# Side-chain substitutions in a minibinder against a GNAT-family N-acetylglutamate synthase

The target was an N-acetylglutamate synthase of the GNAT family.

Target sequence: MIIRRASDDDAEALTALITAAYAPYQHLGLPPVAEGVADDITRHYVWVAEVAGVVRGGIVLIMSGDAYIANLAVHPDAGGQGIGSALISKACDLARCAGFEEIGLATHVGMTETQAFYRRLGWIETGHEGLRAYFKKDL

Starting minibinder sequence: MTLEVRAEEDGYVFDMILEIEDDRAVGLEVYVDGEPVKNALIASSREGTAEVLIYHEGELYDFFVDLNQ

Backbone model:
């Protein structure tokens, strides 16, 4: 598995990957999570996970104010291979390198498996607002 | 043992000085255009390889260094 920075050439594959990863959760009324991927690659810190030369996961890290993970997706066919934890670990390293002492994220309250995943990785829930649950991790 | 590595990217010259013990990087000093910088770390070190992250002027630079030179 290779974790590398996304380039413009990754935008189409990453858009398709995010769409596939969130498809089971459409009943939650999520925002359009797969829009603006090319823009994110240009404006933020977007990294991808390649397995056997194929992009199987991606993460969007924003550090223009506080450090936070704006999106994380793993292709459903590539689940259970540690891709999500590797991408999270990379984002934490990037934020720590940039001098941040904590990193945050939000997820939908109905995505209970995702929340359990973050808790297993040592993230602490800090509250919720509407249908968003907020988490943080000290760096 | 000390390994010095130079890389150029975005018009910057990165000098990475790694301290190596037991085939792993255990220490790091980084200079950008000759000036020491603090926003740098060893993100991973495996036998024979180290990943060095450098945050400089709002950009992240990710270098993989072969320790067997």
């Amino acid at each position: 598995m290779i974790i590398r920075r996304a380039s413009d050439d990754d935008a189409e594959a990453l858009t398709a990957l995010i769409t596939a990863a969130y498809a089971p959760y459409q009943h939650l009324g999520l925002p359009p999570v797969a829009e603006g991927v090319a823009d994110d690659i240009t404006r933020h810190y977007v990294w991808v996970a390649e397995v056997a030369g194929v992009v199987r996961g991606g993460i969007v890290l924003i550090m223009s104010g506080d450090a936070y993970i704006a999106n994380l997706a793993v292709h459903p066919d590539a689940g259970g291979q540690g891709i999500g934890s590797a991408l999270i670990s990379k984002a934490c390293d990037l934020a720590r390198c940039a001098g941040f002492e904590e990193i945050g994220l939000a997820t939908h309250v109905g995505m209970t498996e995702t929340q359990a995943f973050y808790r297993r990785l040592g993230w602490i829930e800090t509250g919720h607002e509407g249908l968003r649950a907020y988490f943080k991790k000290d760096l | 043992m000390t390994l010095e590595v130079r890389a150029e990217e975005d018009g910057y010259v990165f000098d990475m000085i790694l301290e190596i013990e037991d085939d792993r990087a255990v220490g790091l000093e980084v200079y950008v255009d000759g000036e020491p910088v603090k926003n740098a770390l060893i993100a991973s070190s495996r036998e024979g390889t180290a990943e060095v992250l450098i945050y400089h002027e709002g950009e992240l630079y990710d270098f993989f260094v072969d320790l067997n030179q």

All structures were modelled, and the effect of each substitution was inferred from the predicted interface rather than measured.

## The binder's fifth and sixth strands and the loop between them

The first trial, Y55I in the binder's fifth strand, reduced predicted binding. Neither the starting design nor the variant could be placed reliably on the target, so the cost of exchanging an aromatic ring for a branched aliphatic group could not be traced to any contact. Tyr55 was kept.

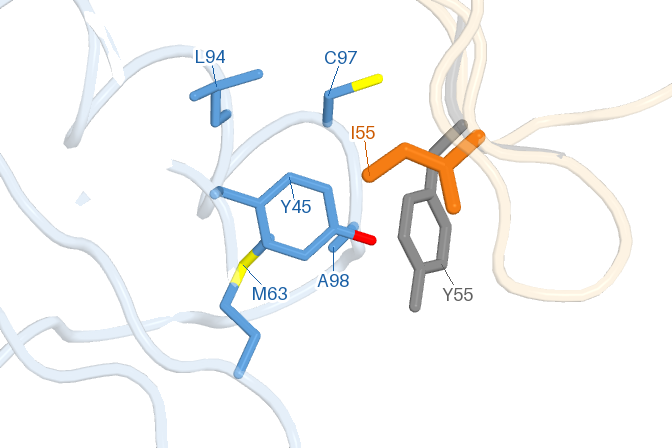
Y55I near target Tyr45, Leu94, Cys97 and Ala98, with the old side chain in gray, the new one in orange and the target's residues in blue. Here and below, any dashes link polar atoms that lie close in one sampled model; only those that persist from model to model count as bonds in the text.

With G58S, in the following loop, predicted binding was essentially unchanged. Serine added a small polar side chain, but the binder's position remained uncertain, and the starting sequence stayed as the working design.

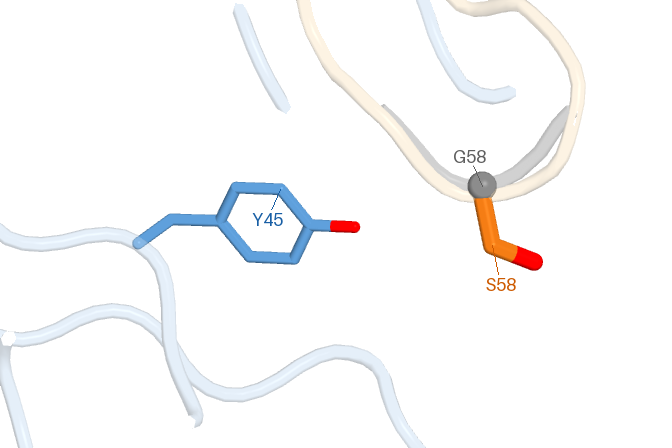
G58S shown with target Tyr45.

D62Q, in the sixth strand, was strongly favored by the calculation. The binder now adopted a well-defined pose, in which Gln62 hydrogen-bonded to the backbone of target Ile3 and lay against target Trp47. Glutamine is longer than aspartate, uncharged, and able to donate as well as accept hydrogen bonds, which probably let it reach the target's strand without holding a charge against the indole ring. The variant became the working design.

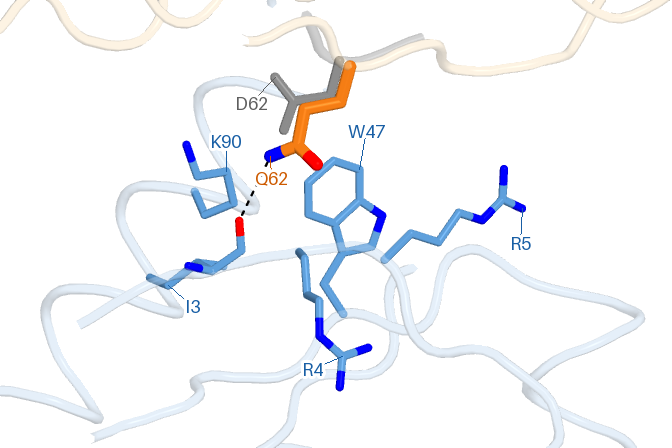
D62Q among target Ile3, Arg4, Arg5, Trp47 and Lys90.

Predicted affinity decreased sharply with L53D, in the fifth strand. Leu53 had rested on Asp93, Leu94 and Cys97 of a target helix, whereas the variant had no dependable pose. Aspartate presumably removed a nonpolar contact while bringing a negative charge close to target Asp93. Leucine was retained.

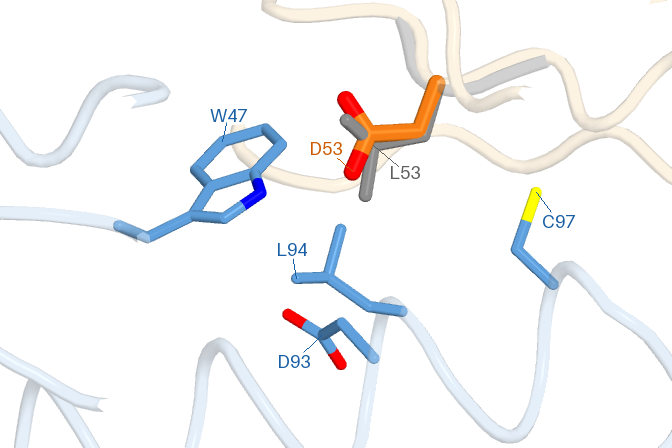
L53D overlaid on the earlier design's pose, with target Trp47, Asp93, Leu94 and Cys97.

L60I, in the sixth strand, was predicted to improve binding. Leu60 had contacted target Tyr45 and Leu94, and Ile60 kept both while also reaching Trp47. The two residues have the same size, so shape was the likely cause: branching at the β-carbon suits a strand and may have fitted better between the target's aromatic residues and its helix. Ile60 joined Gln62 in the working design.

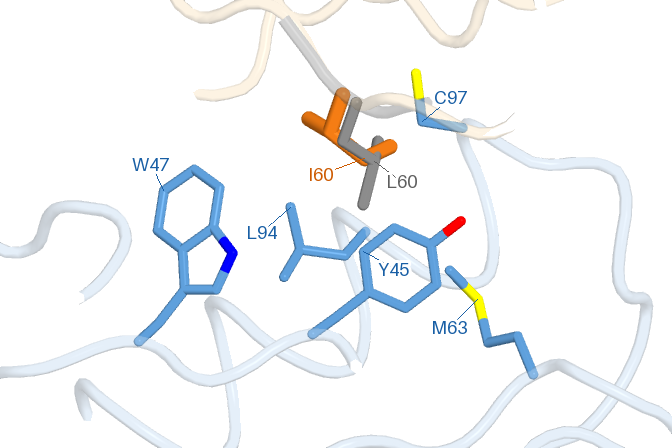
L60I beside target Tyr45, Trp47, Leu94 and Cys97.

The paired substitution R46E/G58M increased predicted affinity and was carried forward. Binder position 46, in the fourth strand, had no persistent contact with the target as either arginine or glutamate. Position 58 formed the same backbone hydrogen bond to target Tyr45 before and after. The contacts therefore did not explain the gain, and this trial alone could not assign it to either change.

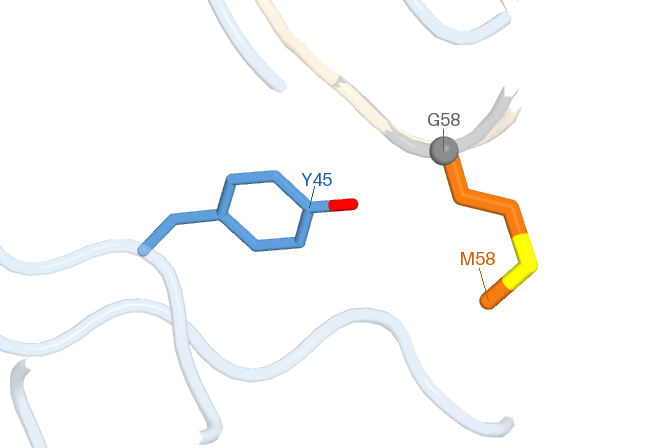
G58M, one member of the pair, with target Tyr45.

Y55L was disfavored by the calculation. Binder Tyr55 had covered target Cys97 and Ala98, while leucine reached only Ala98. Elsewhere, binder Ala43 gained contact with target Asp93, but binder Ile60 lost its contact with Trp47, suggesting a small shift of the whole binder. Together with Y55I, this implied that the broad tyrosine ring served better here than an aliphatic side chain, and Tyr55 stayed.

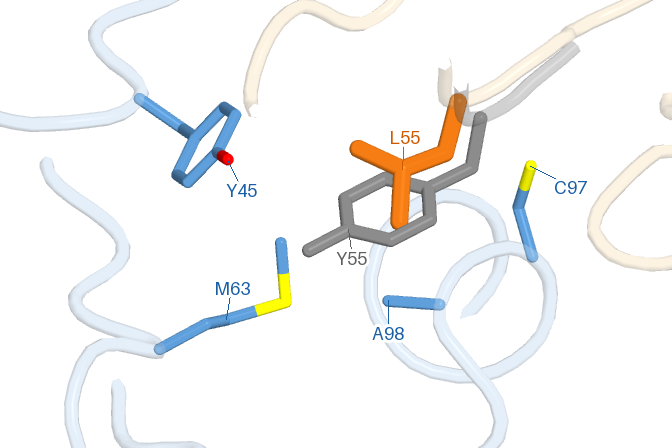
Y55L with target Tyr45, Met63, Cys97 and Ala98.

L53V was predicted to impair binding severely. Valine touched target Cys97 in place of Asp93 and Leu94, which Leu53 contacted in the working design, and binder Leu41 came away from target Arg96. Although still hydrophobic, valine was probably too short to seat the strand on the helix in the same way. It was not adopted.

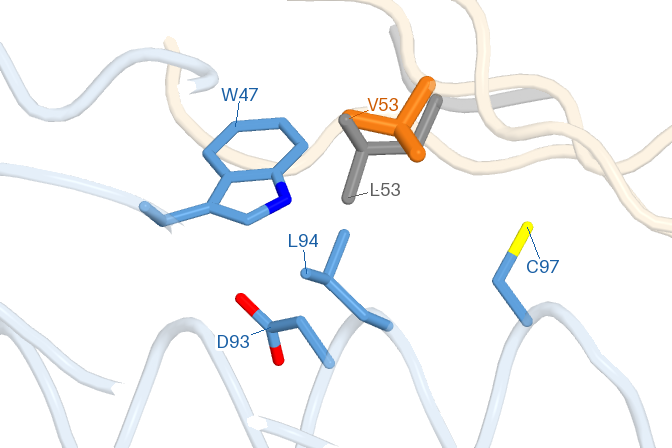
L53V with target Trp47, Asp93, Leu94 and Cys97.

The reversion M58G left predicted binding about the same. The hydrogen bond to target Tyr45 persisted, as expected of an interaction made by the binder's backbone. Since methionine proved dispensable, the earlier gain from R46E/G58M most likely came from Glu46, perhaps through an effect on the binder's fold or overall charge. The working design kept Met58.

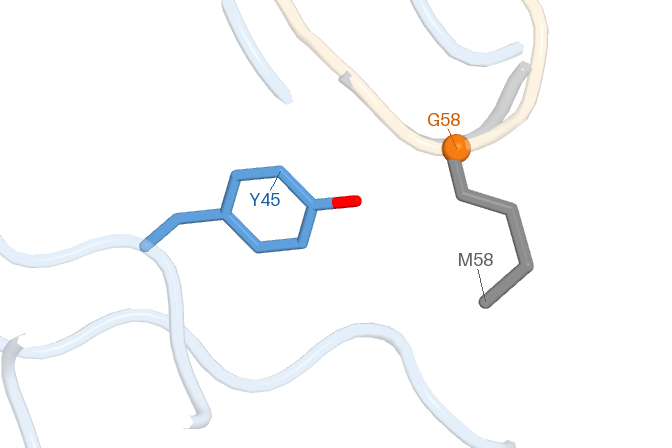
M58G shown with target Tyr45.

## The binder's fourth strand and the target helix

N39W, in the loop entering the fourth strand, greatly reduced predicted binding. Binder Asn39 had only grazed target Cys97, Ala98 and Gly99, where the helix ends, and with tryptophan the binder could no longer be placed with confidence. The light contact may have marked a narrow gap, unable to hold an indole ring. Asn39 remained.

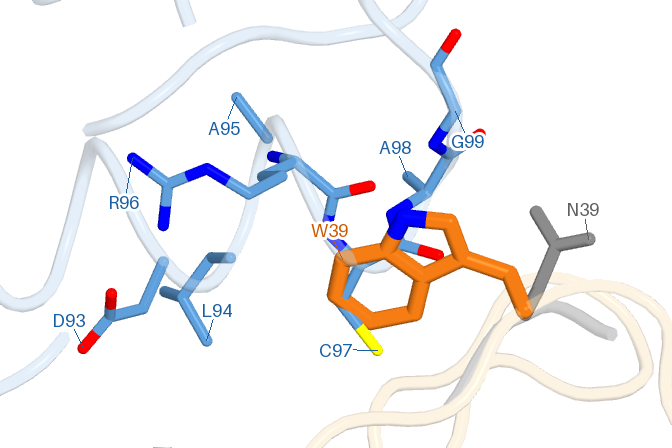
N39W superposed on the earlier design's pose, beside target residues Asp93 to Gly99.

At the next position, A40R was strongly disfavored by the calculation. Binder Ala40 had made slight contact with target Cys97, and the arginine variant lacked a settled pose. A long, charged side chain may have crowded the helix, been repelled by target Arg96 or disturbed the binder's own strand. The trial could not separate these possibilities, and alanine was kept.

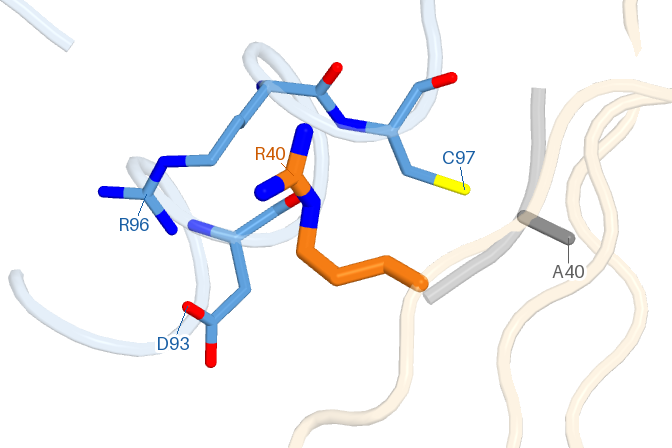
A40R overlaid on the earlier design's pose, with target Asp93, Arg96 and Cys97.

A large decrease in predicted affinity followed A43Q, further along the same strand. Binder Ala43 had sat just within reach of target Lys90 and Asp93, and glutamine formed a hydrogen bond to Asp93. At the same time, binder Leu41 lost contact with target Arg96 and binder Leu53 with Asp93. The larger residue apparently propped the sheet away from the helix, so that the new polar bond came at the expense of neighboring packing. The substitution was discarded.

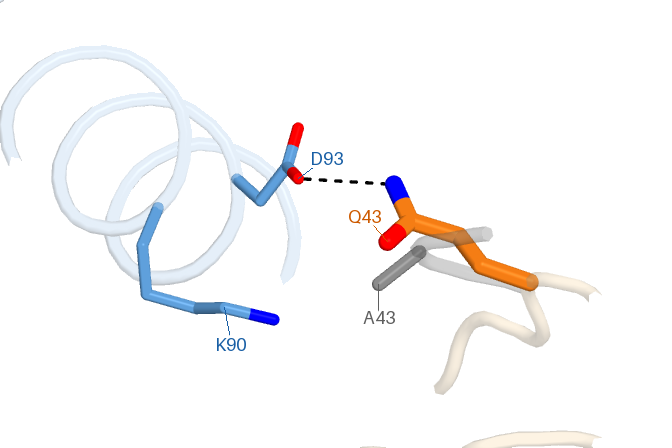
A43Q facing target Lys90 and Asp93.

## The loop at Tyr45 and the strands on either side

M58L had no appreciable effect on predicted binding, and Met58 stayed. Leucine preserved the backbone hydrogen bond to target Tyr45, just as glycine had. The similar results for all three residues indicated that this binder loop contributed mainly through its main chain.

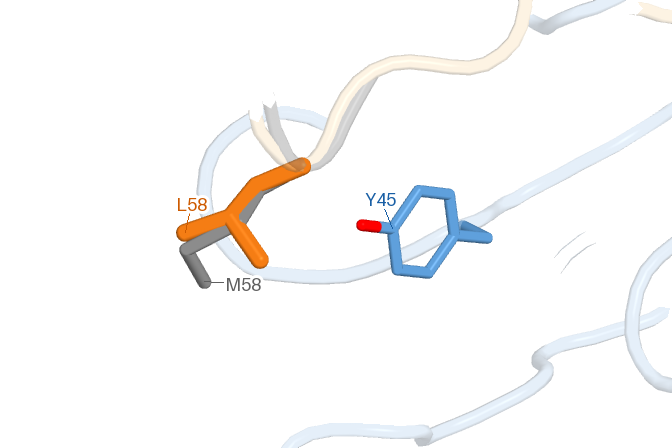
M58L shown with target Tyr45.

L53F markedly reduced predicted binding. Phenylalanine kept the contacts of binder Leu53 with target Asp93 and Leu94 and extended to Trp47, Lys90 and Cys97, so the contacts alone did not account for the loss. The rigid ring may have been too bulky for a close fit. With aspartate and valine also disfavored, the site appeared to select for leucine's size and shape as well as its nonpolar character, and Leu53 was retained.

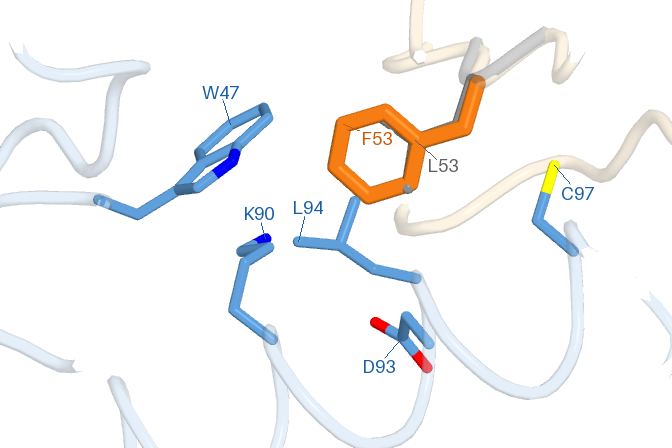
L53F among target Trp47, Lys90, Asp93, Leu94 and Cys97.

The combination Y55Q/Q62I was predicted to impair binding substantially, and it left the pose unresolved. Binder Tyr55 had lain over target Cys97 and Ala98, a surface that polar glutamine would probably cover poorly. Binder Gln62 had contacted Trp47 and hydrogen-bonded to the Ile3 backbone, a bond that an isoleucine side chain cannot make. Either change could have been responsible, and neither was kept.

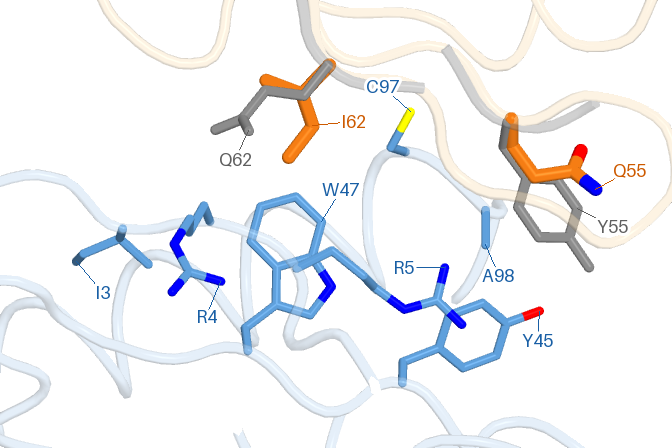
Y55Q/Q62I superposed on the earlier design's pose, with target Ile3, Tyr45, Trp47, Cys97 and Ala98.

For E51I/L53A, both in the fifth strand, predicted affinity fell steeply. Binder Glu51 had formed a salt bridge with target Lys90, while Leu53 had rested on Asp93 and Leu94. The variant lacked both the charge and most of the leucine side chain, and no reliable pose emerged. The share of each loss could not be determined, and the working design stood.

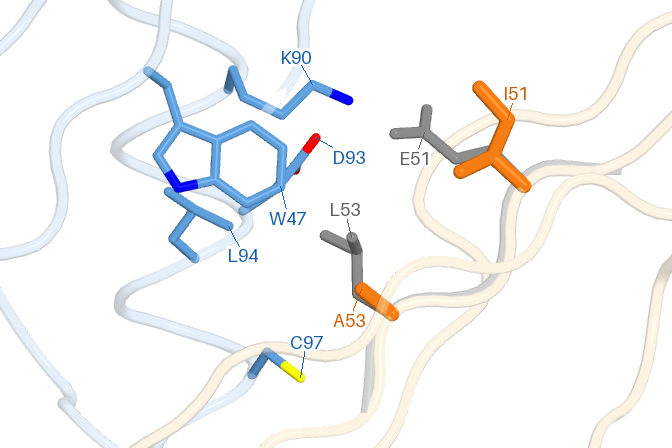
E51I/L53A overlaid on the earlier design's pose, with target Trp47, Lys90, Asp93, Leu94 and Cys97.

The calculation strongly disfavored E51D, which was not adopted. Aspartate preserved the negative charge with which binder Glu51 had paired with target Lys90, yet the binder's placement became uncertain. Being one methylene shorter, it may have failed to reach the lysine, and its lower preference for β-strands may also have contributed.

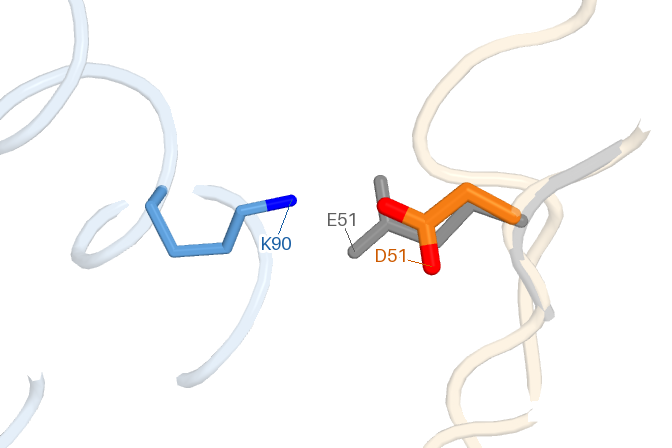
E51D laid onto the earlier design's pose, with target Lys90.

## The resulting interface

The best design carried R46E/G58M/L60I/Q62 relative to the start, with Gln62 having come from D62Q. Its predicted binding was greatly improved, and its interface was modelled with confidence.

Final minibinder sequence: MTLEVRAEEDGYVFDMILEIEDDRAVGLEVYVDGEPVKNALIASSEEGTAEVLIYHEMEIYQFFVDLNQ

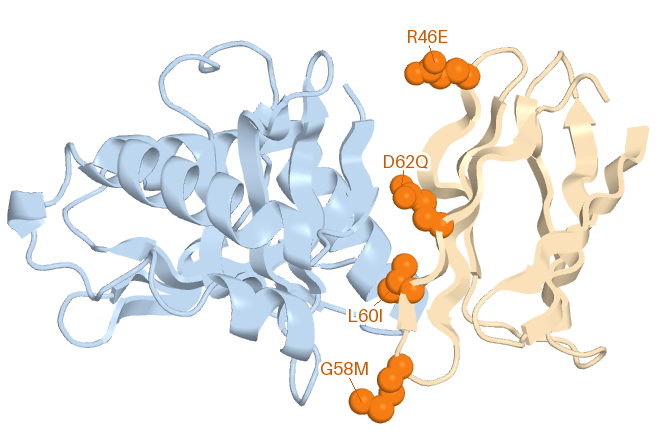
The final complex, with the target in pale blue, the binder in pale orange and the side chains that differ from the start as orange spheres.

The predictions favored a binder sheet that spanned the target helix from Lys90 to Ala98 and the adjacent strands. On the strand side, they favored a neutral amide at binder position 62, able to bond to the Ile3 backbone while lying against Trp47, and isoleucine at position 60, fitted against Tyr45, Trp47 and Leu94. Binder position 58 needed to offer only its backbone to Tyr45. Glutamate at position 46 was probably helpful, although it had no lasting contact with the target.

Along the helix, the calculations preferred glutamate at binder position 51 to reach Lys90, leucine at 53 against Asp93 and Leu94, and tyrosine at 55 over Cys97 and Ala98. Binder Leu41 also rested on target Arg96 and Cys97, and binder Glu59 formed a salt bridge with target Arg5, but neither was tested by substitution.

The changes to avoid, by these predictions, were larger side chains at binder positions 39, 40 and 43, a smaller, charged or aromatic residue at 53, aliphatic replacements at 55, and aspartate at 51 or 62. Close fit appeared to matter more than added contact, since both the new hydrogen bond of Gln43 and the wider reach of Phe53 came with much lower predicted affinity.